Side-chain swaps in a minibinder against a redoxin domain

The target is a redoxin domain-containing protein from Myxococcota, and the sequence used here may be just one domain of it.

Target sequence: MSPDVQLDSTAGRRIRLSDHRGQVLVLFYEAKGHNQTNEGLKSECAKLVEQGALGGRFDVLGVADLKGLGFGPVKAVVKRAVTAVAKGYGVSIAMDFTGALQDRLGLEGGTSTVAVLDPSGELVFQRSGALDAHDIERFYTIVGGCLGRPDFALPTAA

Starting binder, 64 residues: SEYEPVFEFSWSYKGGLNISMYLRFDKKTKEYIARIEILVDGVERTIIMIFDKYGNLKETKILN

Modelled complex:
């Protein structure tokens, strides 16, 4: 039984991890001060989604680690500001105000964590901090394995 | 400065779309101030949203 987590989103509805069953899902779980730590990998993953060659079998979700900010006026301000911008540019941003994603998946909070869920919803990769070349190679190997694309994992030599 | 930083976000999307948000609380005015920086195809836009202490939007300024 894979854990299901509901997150607030800028699309005006909650996002459930279970809605991504059948996809390889890459999560970028980022706290204050860590939103640019893995920008290179985020950009590459965004290009993969944009290219559409993976036919919806691969998706990326950016999640803001807002643990401890889920009270009264702060929560309202964050949601209103992020929603106004996201609607204007047609993007969706998920927000974790309680640490539910950390608790359910065992993710490190307060940093930048890259995680991969396979099509069954199981966590198959997790790395916090700035991923080095070895981490990135391992990331692509795991994602490629989940997609049935072994070539996907080979282009970067250690 | 009398500001207390609250959080920041940055998201990168296709085509070079980047959205960064910086939220702070002004201890003097008791307001939340969100600075939103948007980069699209090399063009930068900055939006300031000011909220009262209860989280109600007071003002939106478009700086560029």

The site combines a largely nonpolar helical face, from target Pro73 to Tyr89, with a more polar stretch from Lys32 to Lys42. The binder lays the side chains of four strands across it. All structures and binding effects described here come from computer prediction, not laboratory measurement. Each variant is compared with the parent sequence, the best design up to that point.

The first variant, with arginine in place of binder Trp11, is predicted to lose affinity. Trp11 has no steady target contact in this model, and arginine only grazes target Gly62 and Ser92. Binder Glu8 also loses its hydrogen bond to the target's Gly33 backbone. The swap may bring a charge near the interface without offering it a partner.

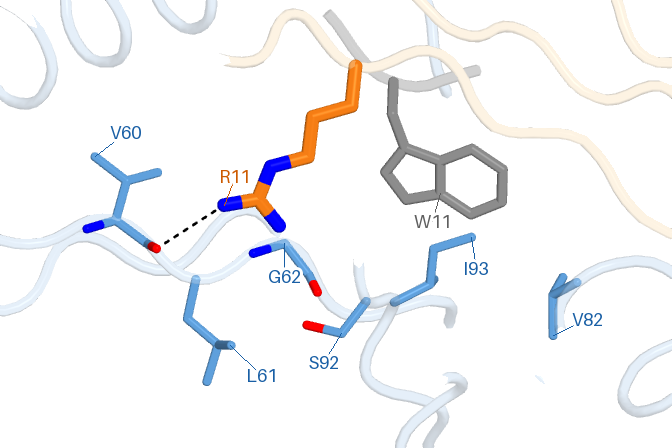
Arginine in place of Trp11 near target Gly62 and Ser92, with the old side chain gray, the new one orange and target residues blue, as in all close-ups. Only one of the repeated predictions is pictured each time, with dashes for its possible hydrogen bonds; the description keeps to bonds found in a majority of the models.

Leucine in place of Phe7, tryptophan in place of Phe51 and asparagine in place of Tyr54 together give far less favorable modelled binding. No reliable pose emerges. In the parent, Phe7 rests against target Leu66 and Val78, Phe51 meets Val77 and Arg80, and Tyr54 brushes Pro73. Three aromatic side chains change at once, so none can be singled out.

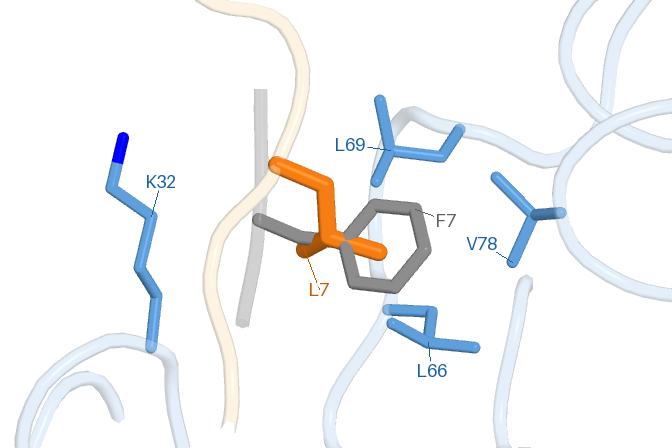
Leucine in place of Phe7, with target Lys32, Leu66, Leu69 and Val78.

With leucine in place of Arg45, the binder is predicted to perform worse against the target. Both side chains only skim target Tyr89, and binder Trp11 even gains packing against target Leu61. The contacts do not explain the decline.

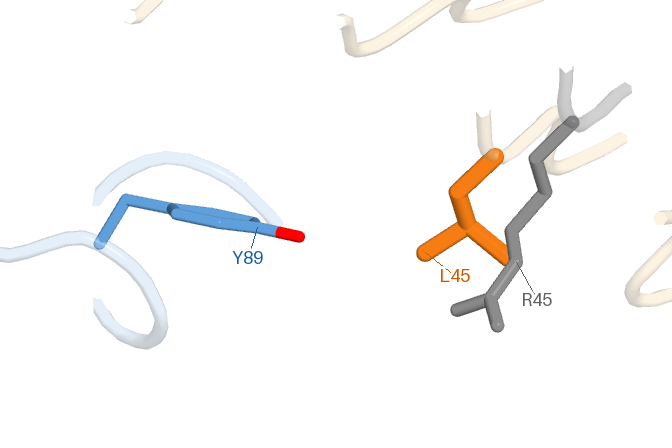
Leucine in place of Arg45, beside target Tyr89.

A variant with tyrosine in place of Phe9 and arginine in place of Trp11 is expected to lose affinity. The binder adopts a different pose: position 9 moves from target Ala64 to Lys32, and Arg11 hydrogen-bonds to target Asn35. Both swaps add polarity, which may draw this strand toward the polar loop.

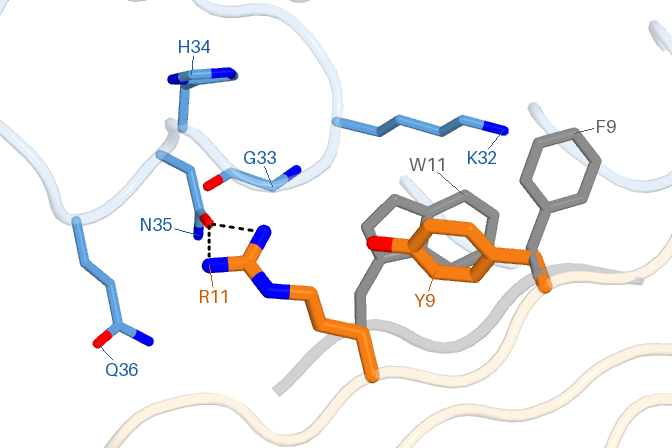
Tyrosine in place of Phe9 and arginine in place of Trp11 near target Lys32 to Gln36, with the old binder overlaid on the new pose.

A variant with histidine in place of Asn18 and valine in place of Ile38 is predicted to bind more favorably than the parent. Position 18 still only brushes target Glu39, and the shorter valine keeps the packing against target Tyr89. These unchanged contacts reveal neither the reason nor which swap matters. Both swaps enter the parent sequence.

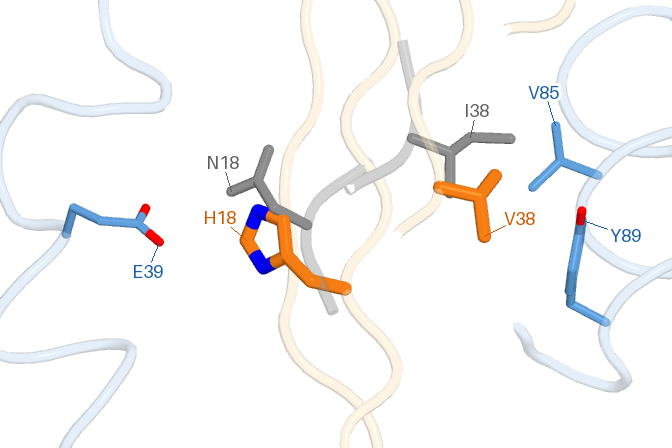
Histidine in place of Asn18 and valine in place of Ile38, with target Glu39, Val85 and Tyr89.

Asparagine in place of Ser10 and aspartate in place of Gly55 yield predicted performance on par with the parent. Ser10's hydrogen bonds to target Asn35 and Lys42 disappear, while position 55 trades a backbone bond to target Arg80 for packing against Gly72 and Pro73. The pose differs, so this may be an alternative fit of similar quality. The parent sequence stays.

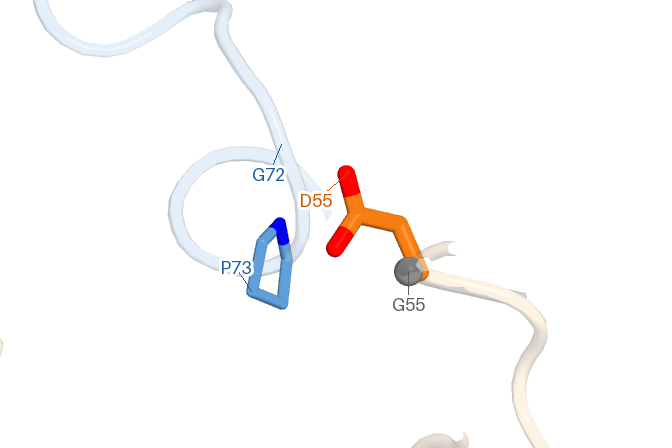
Aspartate in place of Gly55 near target Gly72 and Pro73, with the old binder overlaid on the new pose.

Aspartate in place of Glu8 is expected to leave affinity about the same. The shorter acid keeps the hydrogen bond to the target's Gly33 backbone but no longer lies against Lys32, suggesting that this packing adds little. Glu8 is retained.

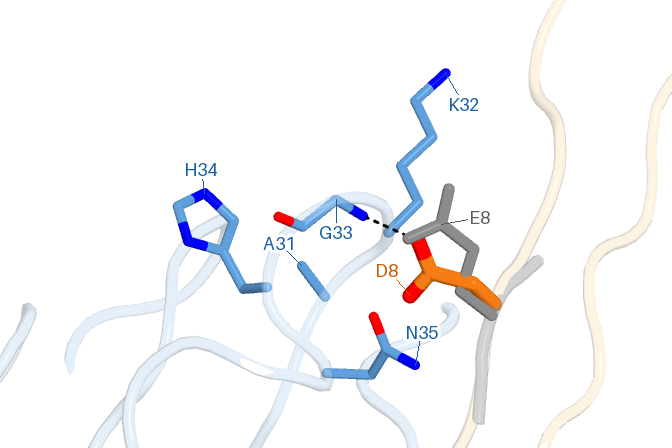
Aspartate in place of Glu8, beside target Lys32 and Gly33.

With tyrosine in place of Lys14, the binder is predicted to bind less favorably. Lysine lies against target Glu50, whereas tyrosine meets Ala46. Binder Phe7 also shifts from target Ala64 and Val82 toward Leu69. Losing a positive charge beside an acid could contribute, as could the rearrangement along the first strand.

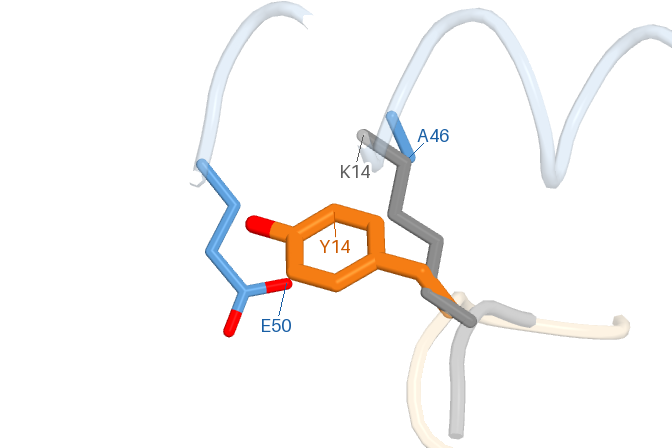
Tyrosine in place of Lys14 near target Ala46 and Glu50, with the old binder overlaid on the new pose.

Against the target, a variant with leucine in place of Tyr13 and histidine in place of Ala34 is predicted to perform far worse. Leucine keeps the contact with target Val91 but cannot supply tyrosine's hydrogen bond to the Ser92 backbone. Histidine presses against target Ala81, which alanine scarcely reached. A bulky polar ring may suit that nonpolar spot poorly, but the two effects cannot be separated.

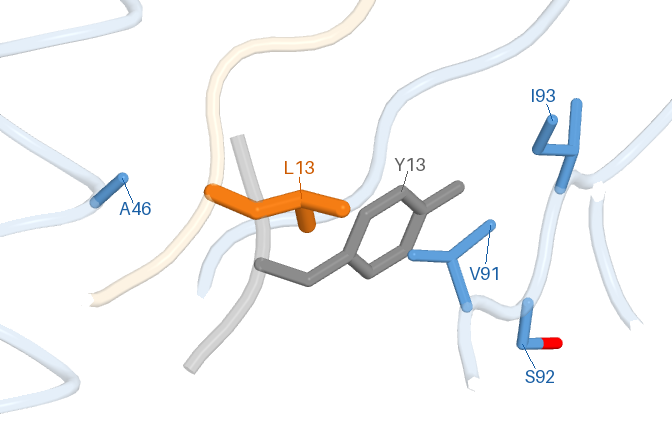
Leucine in place of Tyr13, with target Ala46, Val91 and Ser92.

Serine in place of Gly16 with tryptophan in place of Phe51 is expected to lose a great deal of affinity. Position 16 has no steady target contact either way. Tryptophan keeps target Val77 but exchanges Arg80 for Ala81, which binder Met49 stops touching. The larger ring may crowd its neighbor, although replacing a loop glycine could also strain the binder.

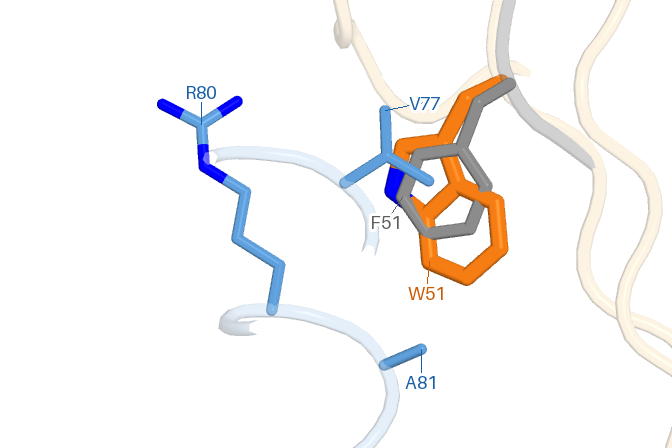
Tryptophan in place of Phe51, with target Val77, Arg80 and Ala81.

Valine in place of Tyr32, tryptophan in place of Met49 and tryptophan in place of Tyr54 make computed binding far less favorable. The model finds no trustworthy placement. In the parent, Tyr32 covers target Val74 and Val77, Met49 covers Ala81 and Ala84, and Tyr54 grazes Pro73. Shrinking one side chain while enlarging two plausibly spoils the match to the helix.

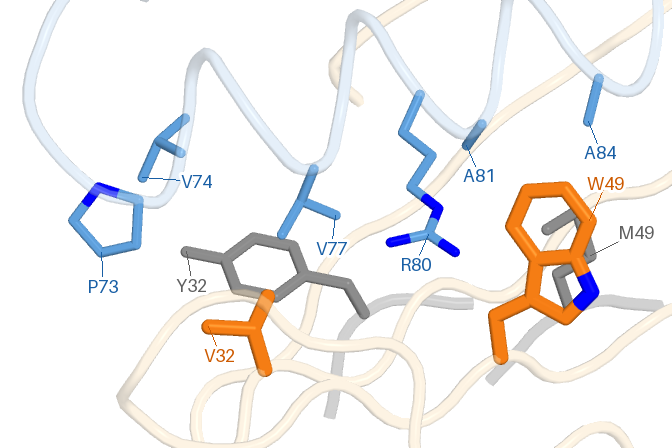
Valine in place of Tyr32 and tryptophan in place of Met49, along the target helix from Pro73 to Ala84.

With threonine in place of Pro5, alanine in place of Met21 and glutamate in place of Leu23, predicted performance is far worse. Again the pose is unresolved. The parent's Pro5 backbone bonds to target Lys32, Met21 touches Ala81, Val82 and Val85, and Leu23 touches Val77 and Val78. Removing nonpolar bulk and putting an acid against valines are both likely costs, though neither is tested alone.

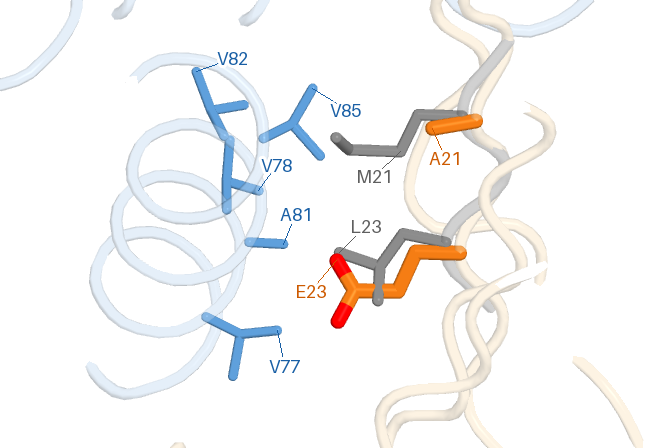
Alanine in place of Met21 and glutamate in place of Leu23 near target Val77, Val78, Ala81, Val82 and Val85, with the variant overlaid on the earlier pose.

Phenylalanine in place of Met21 is predicted to lower affinity. The ring keeps target Ala81 and Val82 but loses Val85, and binder Glu8 slips off target Lys32. A flexible methionine seems to follow this surface better than a rigid ring does.

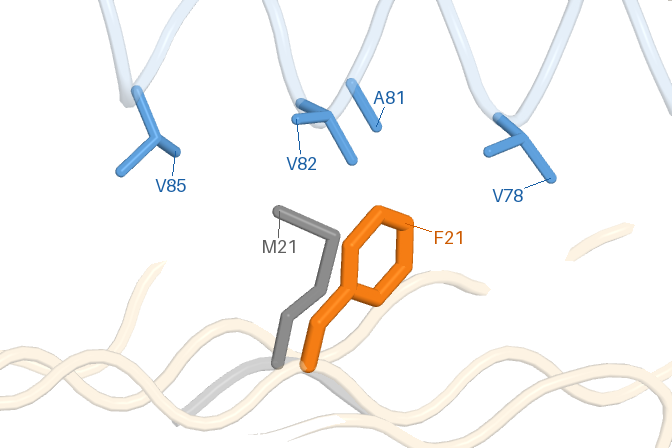
Phenylalanine in place of Met21, with target Ala81, Val82 and Val85.

With isoleucine in place of Tyr13, the binder is predicted to bind more favorably. Isoleucine gives up target Val91 and the Ser92 hydrogen bond to pack against Ala46. Binder Ser12 gains a hydrogen bond to target Glu39, and binder Phe7 moves from target Val78 to Ile93. The benefit may come from this reseating of the first strand. Ile13 joins the parent sequence.

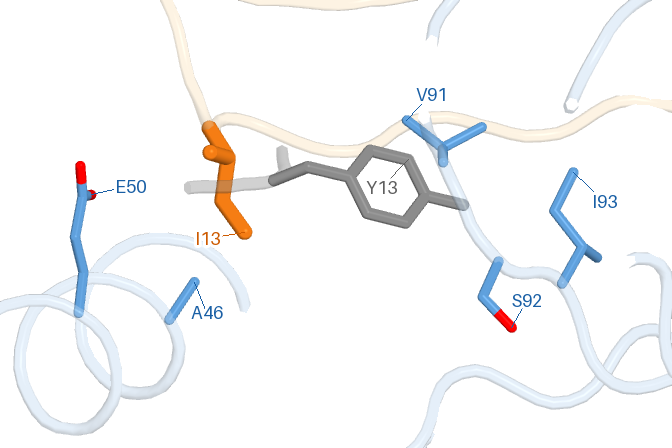
Isoleucine in place of Tyr13, with target Ala46, Val91 and Ser92.

Arginine in place of Trp11 with tyrosine in place of Ile13 is predicted to perform far worse. In the current parent, Trp11 packs against target Lys42, Ala46 and Val60, and arginine replaces all that with a hydrogen bond to the Val60 backbone. Tyr13 returns to target Val91 and Ser92, and binder Phe7 leaves target Ile93. Arginine alone was unfavorable earlier, so it probably bears some of the cost.

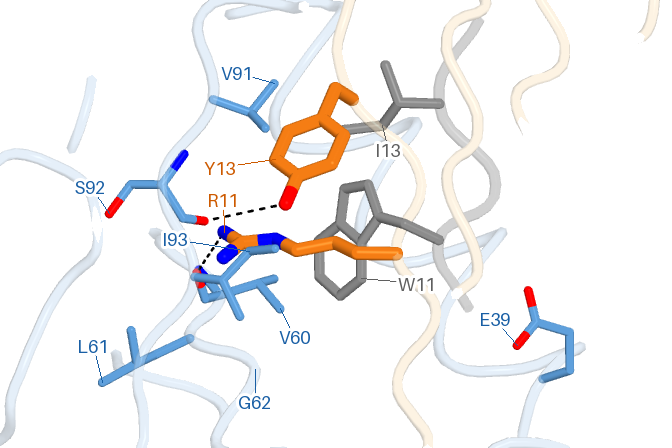
Arginine in place of Trp11 and tyrosine in place of Ile13, with target Val60, Val91 and Ser92.

Tryptophan in place of Tyr3, leucine in place of Pro5 and tyrosine in place of Ile13 are together expected to raise affinity. Leu5 keeps proline's packing against target Lys32 and adds a backbone hydrogen bond to it. Neither Trp3 nor Tyr13 has a steady target contact, and binder His18 and Leu23 lose target Asn35 and Val77, respectively. Leucine, unlike proline, has a backbone NH and may pair better with the loop, but no variant isolates it. All three swaps carry forward.

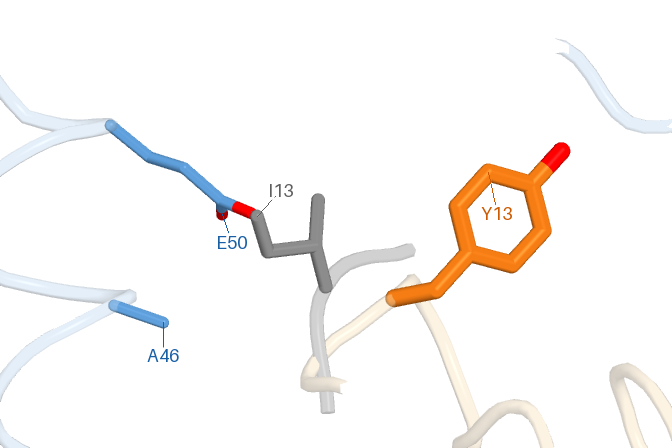
Tyrosine in place of Ile13, near target Ala46 and Glu50.

A variant with histidine in place of Glu8 and lysine in place of Ser10 is predicted to bind less favorably than the parent. His8 preserves glutamate's contacts and adds a backbone bond to target Asn35. Lys10 forms a salt bridge with target Glu39 but loses serine's side-chain hydrogen bonds to Asn35, Glu39 and Lys42, while binder His18 loses target Gln36. In this pose, one salt bridge may not repay the loss of a compact polar network.

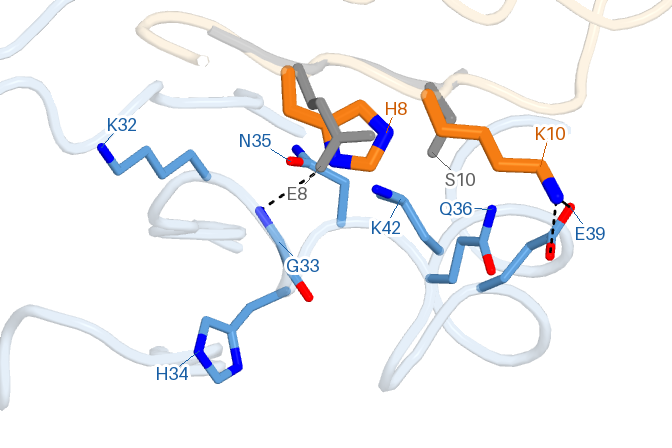
Histidine in place of Glu8 and lysine in place of Ser10, with target Lys32, Gly33, Asn35, Glu39 and Lys42.

A variant with methionine in place of Val6 and lysine in place of Phe7 is predicted to perform far worse. Position 6 makes only glancing contacts either way. Phe7 fills a nonpolar patch formed by target Ala64, Leu66, Val82 and Ile93; lysine keeps only Leu66 and bonds to the Glu30 backbone. Binder Glu8 also loses its bond to target Gly33. Trading the ring for a charge is the likelier cause.

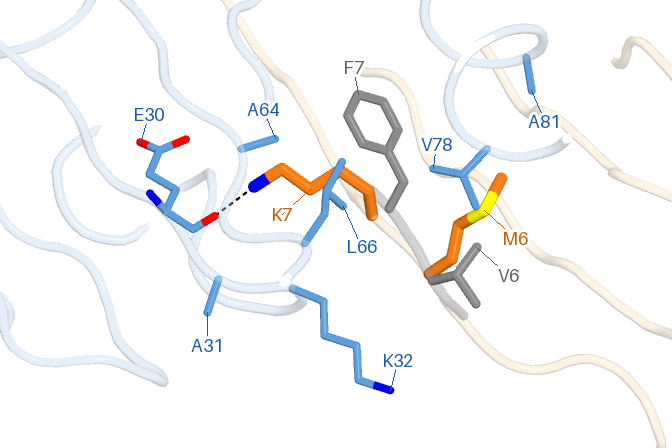
Methionine in place of Val6 and lysine in place of Phe7, with target Glu30, Lys32, Ala64 and Leu66.

The best design overall differs from the start by Trp3, Leu5, His18 and Val38, with position 13 back at tyrosine. It is predicted to bind far better than the starting binder, with a confidently modelled interface.

Final binder: SEWELVFEFSWSYKGGLHISMYLRFDKKTKEYIARIEVLVDGVERTIIMIFDKYGNLKETKILN

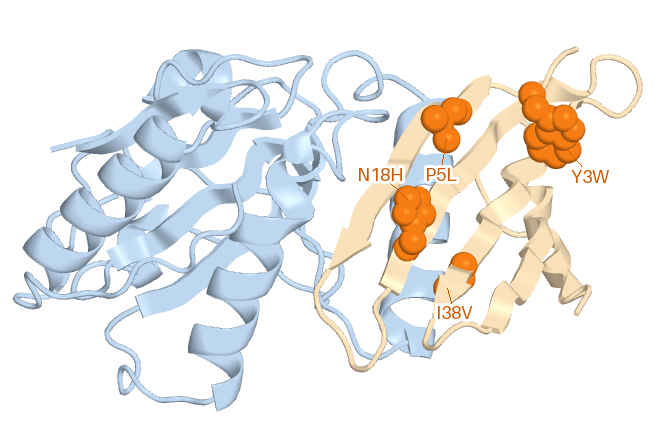
The final complex, with the target pale blue, the binder pale orange and side chains that differ from the start as orange spheres.

The predictions favor two aromatic anchors on the binder's first strand: Phe7 against target Ala64, Leu66, Val82 and Ile93, and Trp11 against Lys42, Ala46, Val60 and Gly62. Around them, binder Leu5 and an acid at position 8 hydrogen-bond to the target's Lys32 and Gly33, small polar Ser10 engages Asn35, Glu39 and Lys42, and His18 meets Gln36.

Along the target helix, they favor closely fitting, mostly nonpolar side chains. Binder Tyr32 and Phe51 cover target Val77, flexible Met21 and Met49 flank Ala81, Ile19 and Ile36 meet Val85, and Val38 and Val40 meet Tyr89. Position 13 can take isoleucine or tyrosine, depending on the surrounding sequence.

The predictions argue against a positive charge at binder position 11, a rigid ring at 21, and giving up Lys14 or Arg45 for the uncharged residues tried. With less certainty, because the swaps came in groups, they also disfavor charges at 7 and 23 and extra bulk at 34, 49 and 51.